Interviewer: The target is an XRE family transcriptional regulator from Micrococcus, and the stretch we have may be only one domain of it. XRE family proteins typically grip DNA through a helix-turn-helix fold. The binder is a nanobody of 120 residues, numbered straight along the chain.
Target sequence: MDESEIKTALLAEIRAWMGRRQVNQSDMARHMGLTRSAVSRRMSGQQDFTFPELASIAGWLDITLAELFGPVVLQARRSPRTDMVGAGASGSLPRLDSNQQPFD
Starting nanobody: QVQLQESGGGLVQPGGSLRLSCAASGSTSSSYKMGWYRQTPGNQRELVATIASNGEALYADSLKGRFTISRENAENTVYLQMNSLKPEDTAIYYCKYSIMIYGVVVDSYWGQGTQVTVSS
Which part of the target does the nanobody sit on?

Designer: In the model, it covers a patch built from helices and the loops beside them. The target's helical residues there include Arg21, Asp27, His31, Ala55, Gly59, Trp60 and Leu65; its loop residues include Gln22, Val23, Asp62, Ile63 and Thr64. So the patch mixes charge with grease.

Interviewer: And how does the starting nanobody hold it?

Designer: Asp62 of the target is the hub. The binder's Lys96, in CDR3, forms a salt bridge with it, and Tyr37 and Ser98 hydrogen-bond to it. Lys33, in CDR1, lies against it and also hydrogen-bonds to the backbone of the target's Gly59 and Trp60. At one edge, the binder's Lys64 pairs with the target's Asp27, while Asp61 and Ser62 hold Gln22. The greasy part comes from CDR3: Met100 on Gly59, Val104 on Ala55 and Leu65, and Val105 on Asp62, Ile63 and Thr64.

Interviewer: How far can we trust any of this?

Designer: As prediction only. The structures are modelled, and every effect we discuss is read from a structure prediction model's own rating of the interface, not from an experiment.

Interviewer: First step, then: Glu56 to Leu, in CDR2. For predicted binding, is that an upgrade or a downgrade?

Designer: A predicted downgrade, and a large one, so Glu56 stays. Glu56 hydrogen-bonds to the target's His31 and rests against it. With Leu, the model no longer settles on a trustworthy placement, so there are no new contacts to read. A likely reason is that Leu is greasy and cannot replace that hydrogen bond.

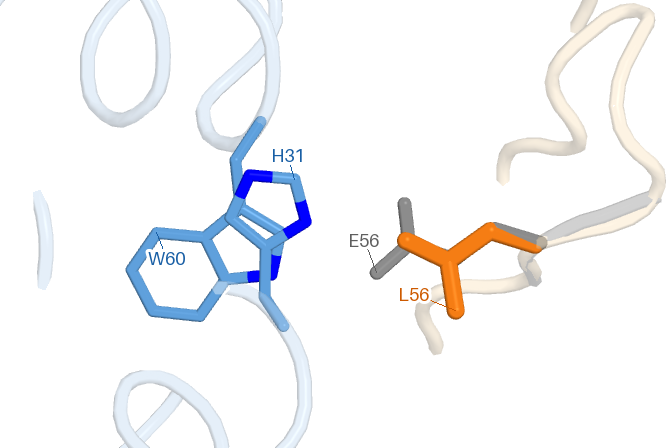
Binder Glu56 to Leu, laid onto the earlier design's pose, with the old side chain in gray, the new one in orange and the target's His31 and Trp60 in blue. In every panel, a dashed line is a polar contact in that particular model; the text counts only contacts that most of the models share.

Interviewer: Next step, also in CDR2: Leu58 to Val. Should I expect it to boost binding?

Designer: Yes, a plain boost is predicted, and Val58 joins the current lead. Leu58 lies against the target's Val23 and Trp60; the smaller Val58 only grazes them. The contacts therefore don't explain the gain. If anything, they point the other way.

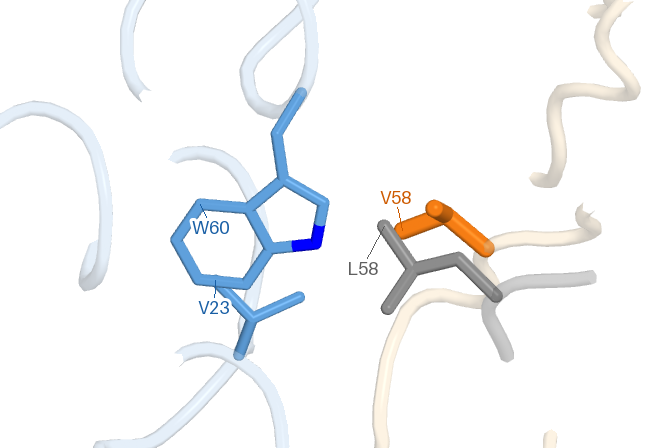
Binder Leu58 to Val, beside the target's Val23 and Trp60.

Interviewer: Now a step with two swaps on that lead: Val58 to Phe, and Asp107 to Gln in CDR3. Is the pair predicted to bind better or worse than the current lead?

Designer: Far worse, by prediction, so both swaps are dropped. Val58 has only its light touch on Val23 and Trp60, and Asp107 has no steady contact with the target. The pair leaves the model without a dependable pose. Phe is much bulkier than Val, which may be the trouble, but the two swaps came together and neither can be blamed alone.

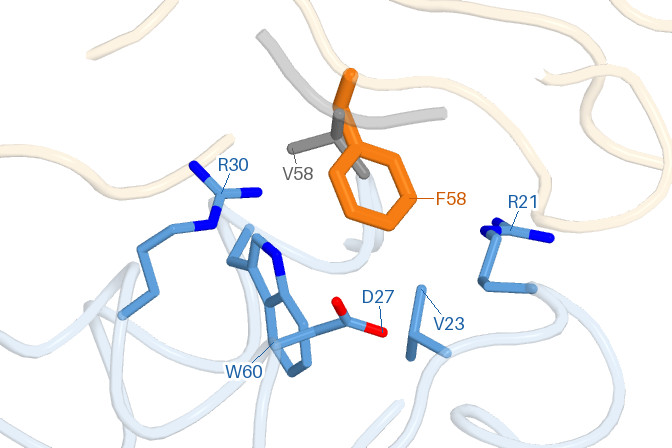
Binder Val58 to Phe, near the target's Arg21, Val23, Asp27, Arg30 and Trp60.

Interviewer: Another pair: Val58 to Ile, and Ser98 to Ala in CDR3. Is predicted binding worse or better?

Designer: Much worse, so the current lead keeps Val58 and Ser98. Ser98 hydrogen-bonds to the target's Asp62, and Ala has no polar group in its side chain to do that. Losing that bond is a reasonable suspicion, though this step can't separate it from the change at 58. Again, the model offers no placement worth interpreting.

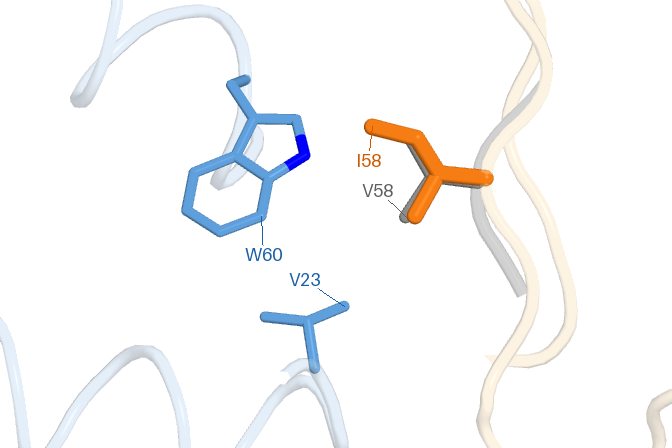
Binder Val58 to Ile, beside the target's Val23 and Trp60.

Interviewer: Val58 to Ile again, this time with Val104 to Pro in CDR3. Should I prioritize that pair when choosing what to make?

Designer: Yes, on the predictions: binding is expected to rise plainly, and both swaps enter the current lead. Ile58 now rests on the target's Trp60, where Val58 only grazed it. Pro104 keeps Val104's contacts with Ala55 and Leu65. Nearby, Val105 gains a backbone-to-backbone hydrogen bond with the target's Ile63. Ile's extra bulk probably helps it reach Trp60, but the credit belongs to the pair.

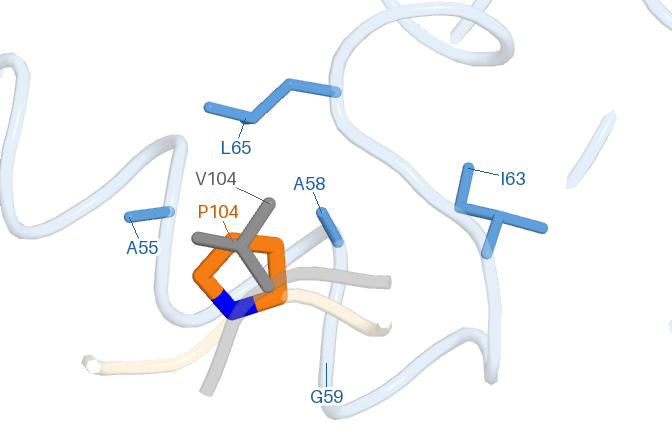
Binder Val104 to Pro, near the target's Ala55, Ala58, Gly59, Ile63 and Leu65.

Interviewer: On that new lead, two CDR3 swaps: Ser98 to Asn and Gly103 to Asn. An upgrade or a downgrade?

Designer: A steep downgrade is predicted, and neither swap is kept. Ser98 holds the target's Asp62 by a hydrogen bond; Gly103 just brushes Ala55 and Gly59. Asn is polar too, so lost polarity isn't the explanation at 98. Both positions gain bulk, which may be hard to fit, but the pose is too uncertain to show where.

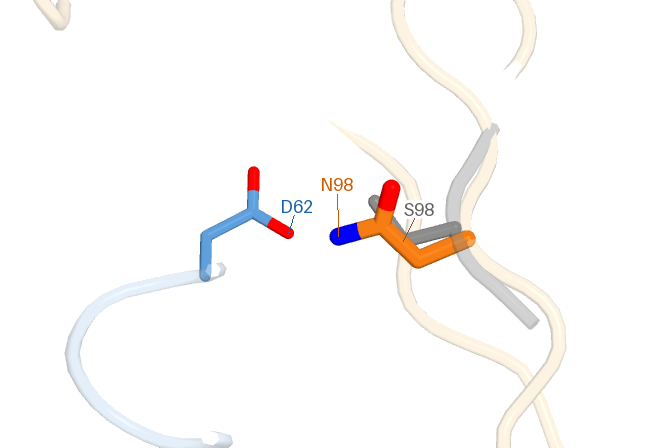
Binder Ser98 to Asn, laid onto the earlier design's pose, with the target's Asp62.

Interviewer: Staying in CDR3: Met100 to Phe with Pro104 to Leu. Should I expect a boost?

Designer: No, expect a large decline, going by the model. The current lead stays as it is. Met100 lies on the target's Gly59, and Pro104 on Ala55 and Leu65. Both replacements are greasy, so greasiness alone evidently isn't enough here. Shape may matter, but with no reliable pose, and two changes at once, that remains a guess.

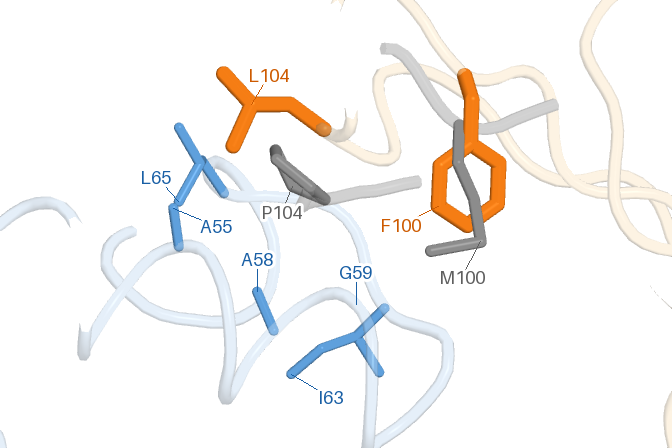
Binder Met100 to Phe and Pro104 to Leu, near the target's Ala55, Ala58, Gly59, Ile63 and Leu65.

Interviewer: Now the two lysines: Lys33 to Tyr in CDR1, and Lys96 to Arg in CDR3. Better or worse than the current lead?

Designer: Far worse, as predicted, so both lysines remain. Lys33 hydrogen-bonds to the backbone of the target's Gly59 and Trp60 and lies against Asp62. Lys96 makes the salt bridge to Asp62, despite sitting near the target's Arg21, which is also positive. Tyr removes a positive charge beside Asp62, a plausible cost. Arg keeps its charge, so its share of the damage is unclear, and the model gives no firm pose to settle it.

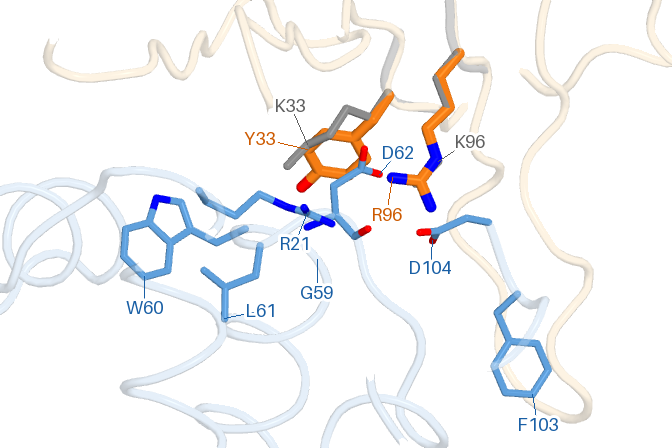
Binder Lys33 to Tyr and Lys96 to Arg, laid onto the earlier design's pose, around the target's Arg21, Gly59, Trp60, Leu61, Asp62, Phe103 and Asp104.

Interviewer: Tyr59 to Val in CDR2, with Ser108 to His in CDR3. Is predicted binding worse or better?

Designer: Neither; it is about unchanged, and the current lead carries on without them. Tyr59 only skims the target's Gln22 and Val23, and Val59 loses even that. Ser108 has no steady contact, and nor does His108. With so little touching the target at either position, a flat result is unsurprising.

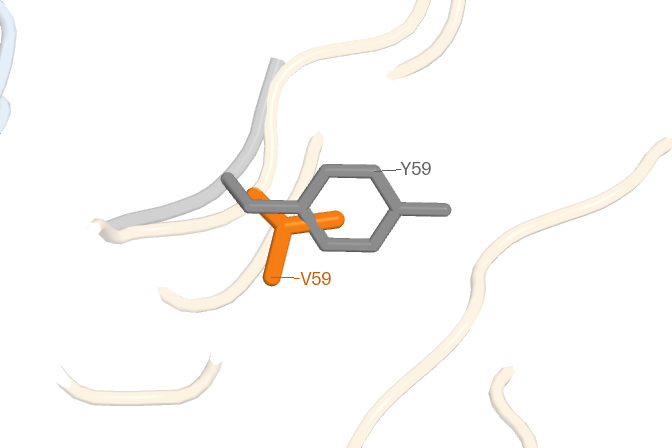
Binder Tyr59 to Val, with the old binder laid onto the new pose and no target residue close enough to be drawn.

Interviewer: The next step pairs Asn54 to Asp in CDR2 with Ile101 to Phe in CDR3. Should I prioritize it?

Designer: Yes, the prediction favors it: binding is expected to improve plainly, and both swaps join the current lead. Yet neither position has a steady contact with the target, before or after. The contacts give no reason for the gain, and nothing shows which swap matters.

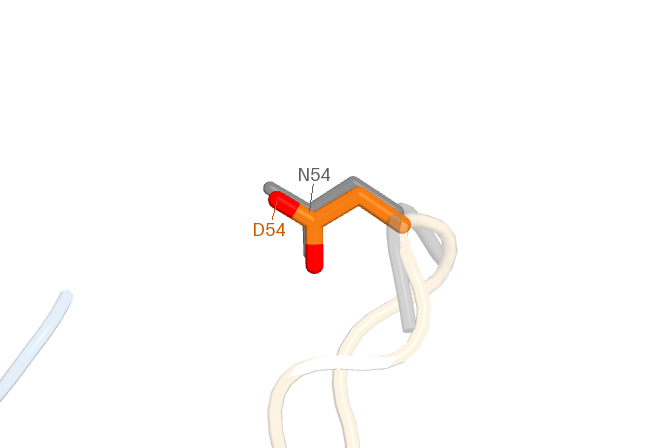
Binder Asn54 to Asp, with no target residue close enough to be drawn.

Interviewer: Back in CDR3, Pro104 to Val together with Val105 to Ile. An upgrade or a downgrade?

Designer: A large predicted downgrade, so Pro104 and Val105 stay. This time there is a pose to read, and it has shifted. Val104 keeps Leu65 but loses Ala55. Ile105 still lies on Asp62, Ile63 and Thr64, without the backbone hydrogen bond to Ile63. Ser98 loses its bond to Asp62, and Met100 comes off Gly59. Lys33 gains a salt bridge with Asp62, and Tyr37 a hydrogen bond to Arg21, but these don't appear to make up the difference.

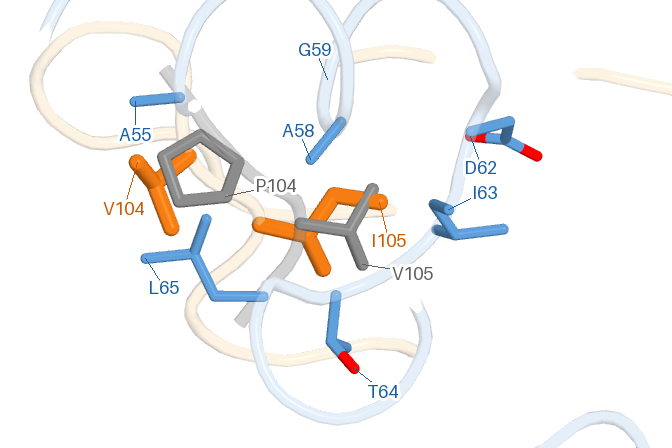
Binder Pro104 to Val and Val105 to Ile, near the target's Ala55, Ala58, Gly59, Asp62, Ile63, Thr64 and Leu65.

Interviewer: Pro104 to Ser, on its own. Should I expect that to boost binding?

Designer: No, expect a decline, a plain one rather than a collapse. Pro104 stays. Ser104 still touches the target's Ala55 but gives up Leu65, and as the pose moves, Val105 loses its backbone hydrogen bond with Ile63. Ser is small and polar, so it is probably a poorer partner for greasy Leu65.

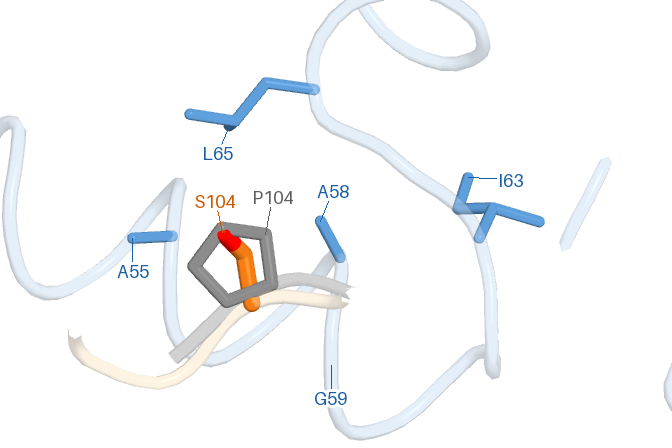
Binder Pro104 to Ser, near the target's Ala55, Ala58, Gly59, Ile63 and Leu65.

Interviewer: Glu56 to Leu comes up again, now with Ser98 to Thr. Better or worse than the current lead?

Designer: Far worse, the model suggests, and both original residues are kept. Glu56 still serves the target's His31, and Ser98 serves Asp62. Leu56 again lacks the polar group for its bond, and that swap already fared badly alone. Thr can still hydrogen-bond, so whether it adds harm is unknown. No reliable pose emerges.

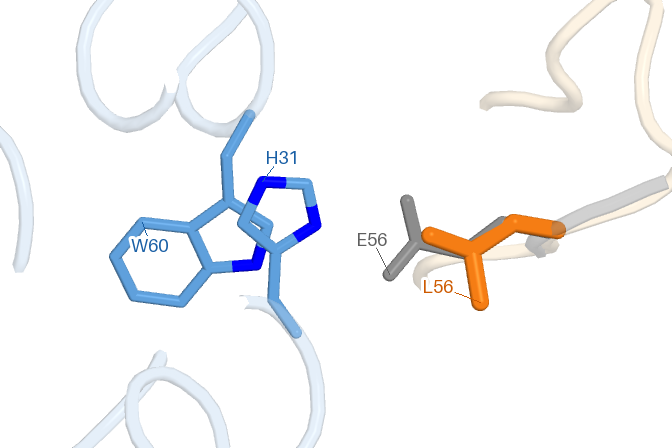
Binder Glu56 to Leu, laid onto the earlier design's pose, with the target's His31 and Trp60.

Interviewer: Glu56 to Lys, paired with Pro104 to Arg. Is predicted binding worse or better?

Designer: Worse, by a wide margin, so the current lead is untouched. Lys reverses the charge that faces His31, and Arg puts a charge where Pro104 meets greasy Leu65 and Ala55. Either could hurt. The pair can't tell us which does, and the model can't place the variant with confidence.

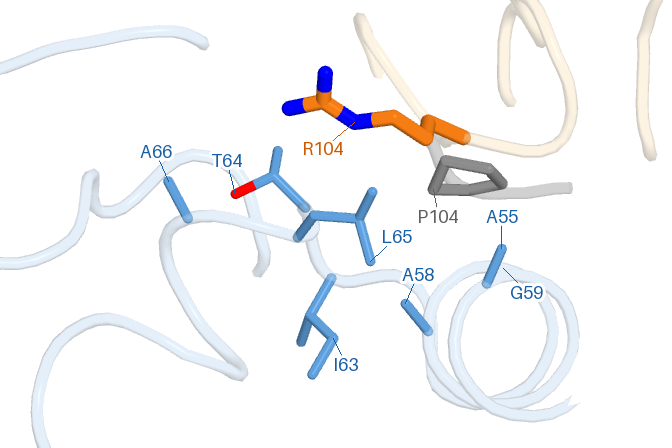
Binder Pro104 to Arg, near the target's Ala55, Ala58, Gly59, Ile63, Thr64, Leu65 and Ala66.

Interviewer: A single swap in CDR3: Asp107 to Glu. Any reason to prioritize it?

Designer: No particular reason; predicted binding is about the same, and Asp107 remains. Neither residue has a steady contact with the target, and the negative charge is preserved, so little seems to change.

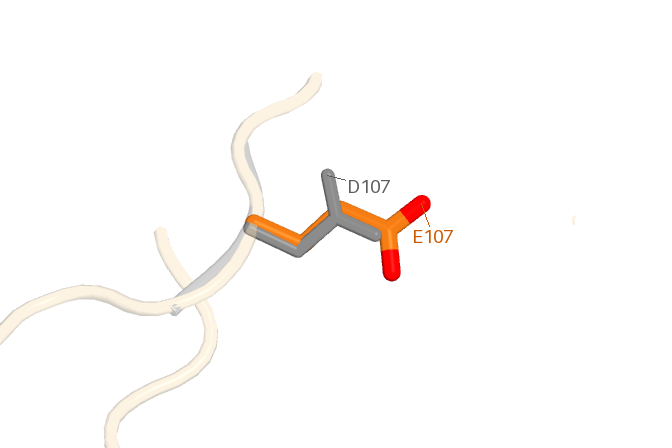
Binder Asp107 to Glu, with no target residue close enough to be drawn.

Interviewer: Pro104 to Ile, alone. An upgrade or a downgrade?

Designer: A downgrade in the predictions, and a large one; Pro104 holds its place. Ile104 still rests on the target's Ala55 and Leu65. But the pose shifts, Met100 leaves Gly59, and Val105 loses its backbone bond to Ile63. So the direct contacts at 104 survive while their neighbors suffer, perhaps because Ile is bulkier than Pro.

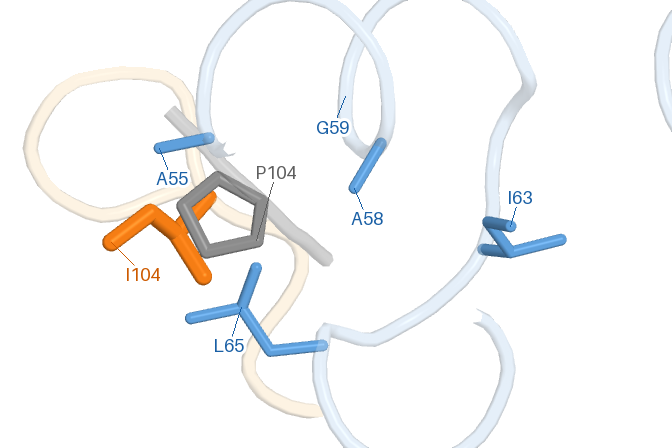
Binder Pro104 to Ile, near the target's Ala55, Ala58, Gly59, Ile63 and Leu65.

Interviewer: Gly103 to Asn with Val105 to Asn. Should I expect a boost?

Designer: No, a steep decline is predicted, and both are rejected. Gly103 only brushes the target, but Val105 covers Asp62, Ile63 and Thr64 and bonds to Ile63 through its backbone. Polar Asn is likely a poor match for greasy Ile63. Gly103 changed too, though, and the pose is unreliable.

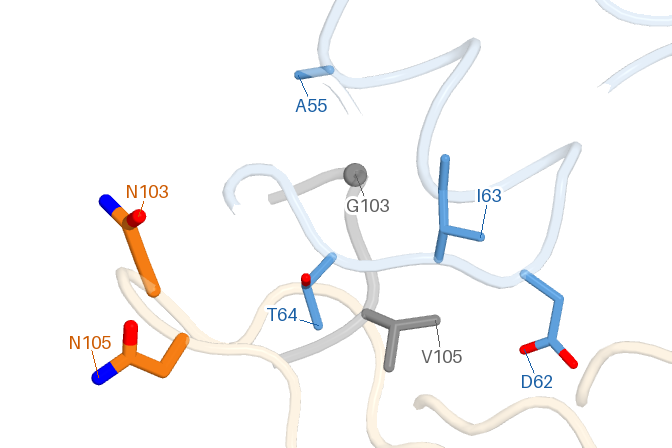
Binder Gly103 to Asn and Val105 to Asn, laid onto the earlier design's pose, with the target's Ala55, Asp62, Ile63 and Thr64.

Interviewer: And Thr50 to Val, in CDR2. Better or worse than the current lead?

Designer: Worse, plainly though not drastically, on the model's reading; Thr50 stays. Both residues only graze the target's Asp62, so the contact barely changes. Val does lack Thr's polar group, which may matter beside a charged Asp.

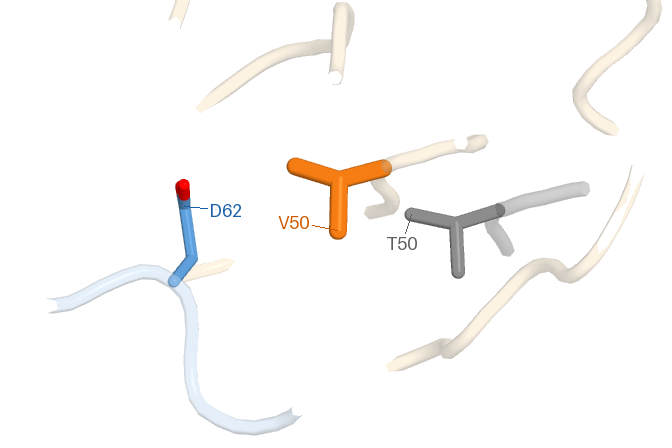
Binder Thr50 to Val, beside the target's Asp62.

Interviewer: Where does that leave the best design?

Designer: With four changes from the start: Asn54 to Asp, Leu58 to Ile, Ile101 to Phe and Val104 to Pro. It is predicted to be far better than the starting nanobody, though the model is only moderately confident in the interface.
Final nanobody: QVQLQESGGGLVQPGGSLRLSCAASGSTSSSYKMGWYRQTPGNQRELVATIASDGEAIYADSLKGRFTISRENAENTVYLQMNSLKPEDTAIYYCKYSIMFYGPVVDSYWGQGTQVTVSS

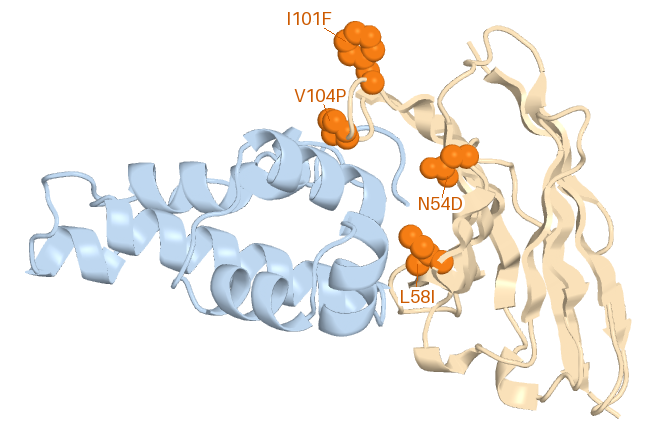
The whole final complex, with the target in pale blue, the binder in pale orange and the side chains that differ from the start as orange spheres.

Interviewer: So what does this target want from a binder?

Designer: The predictions favor serving Asp62 first. That means lysines at 33 and 96 and a small, hydrogen-bonding Ser at 98. Replacing both lysines together looks very costly, and Ala, Asn and Thr at 98 all appear in failed pairs, so the case for Ser is suggestive, not isolated. Thr50 is favored over Val nearby.

At 56, keep Glu for His31. Leu fails there even alone; Lys fails only in company.

Interviewer: And the greasy side?

Designer: Position 104 is the best tested. Pro is favored: Ser alone is worse, Ile alone is far worse, and Leu, Val and Arg all fail in pairs. So a greasy contact is not enough; the residue must also leave Met100 and Val105 in place. Val at 105 looks sensible for Ile63, and Gly at 103 looks safer than Asn, but both rest on paired swaps.

At 58, a mid-sized greasy residue suits Trp60. Ile works alongside Pro104, while Phe is doubtful. Positions 59, 107 and 108 tolerate some changes with little predicted effect. Finally, Asp54 and Phe101 are worth keeping as a pair, with the caution that their contacts don't say why.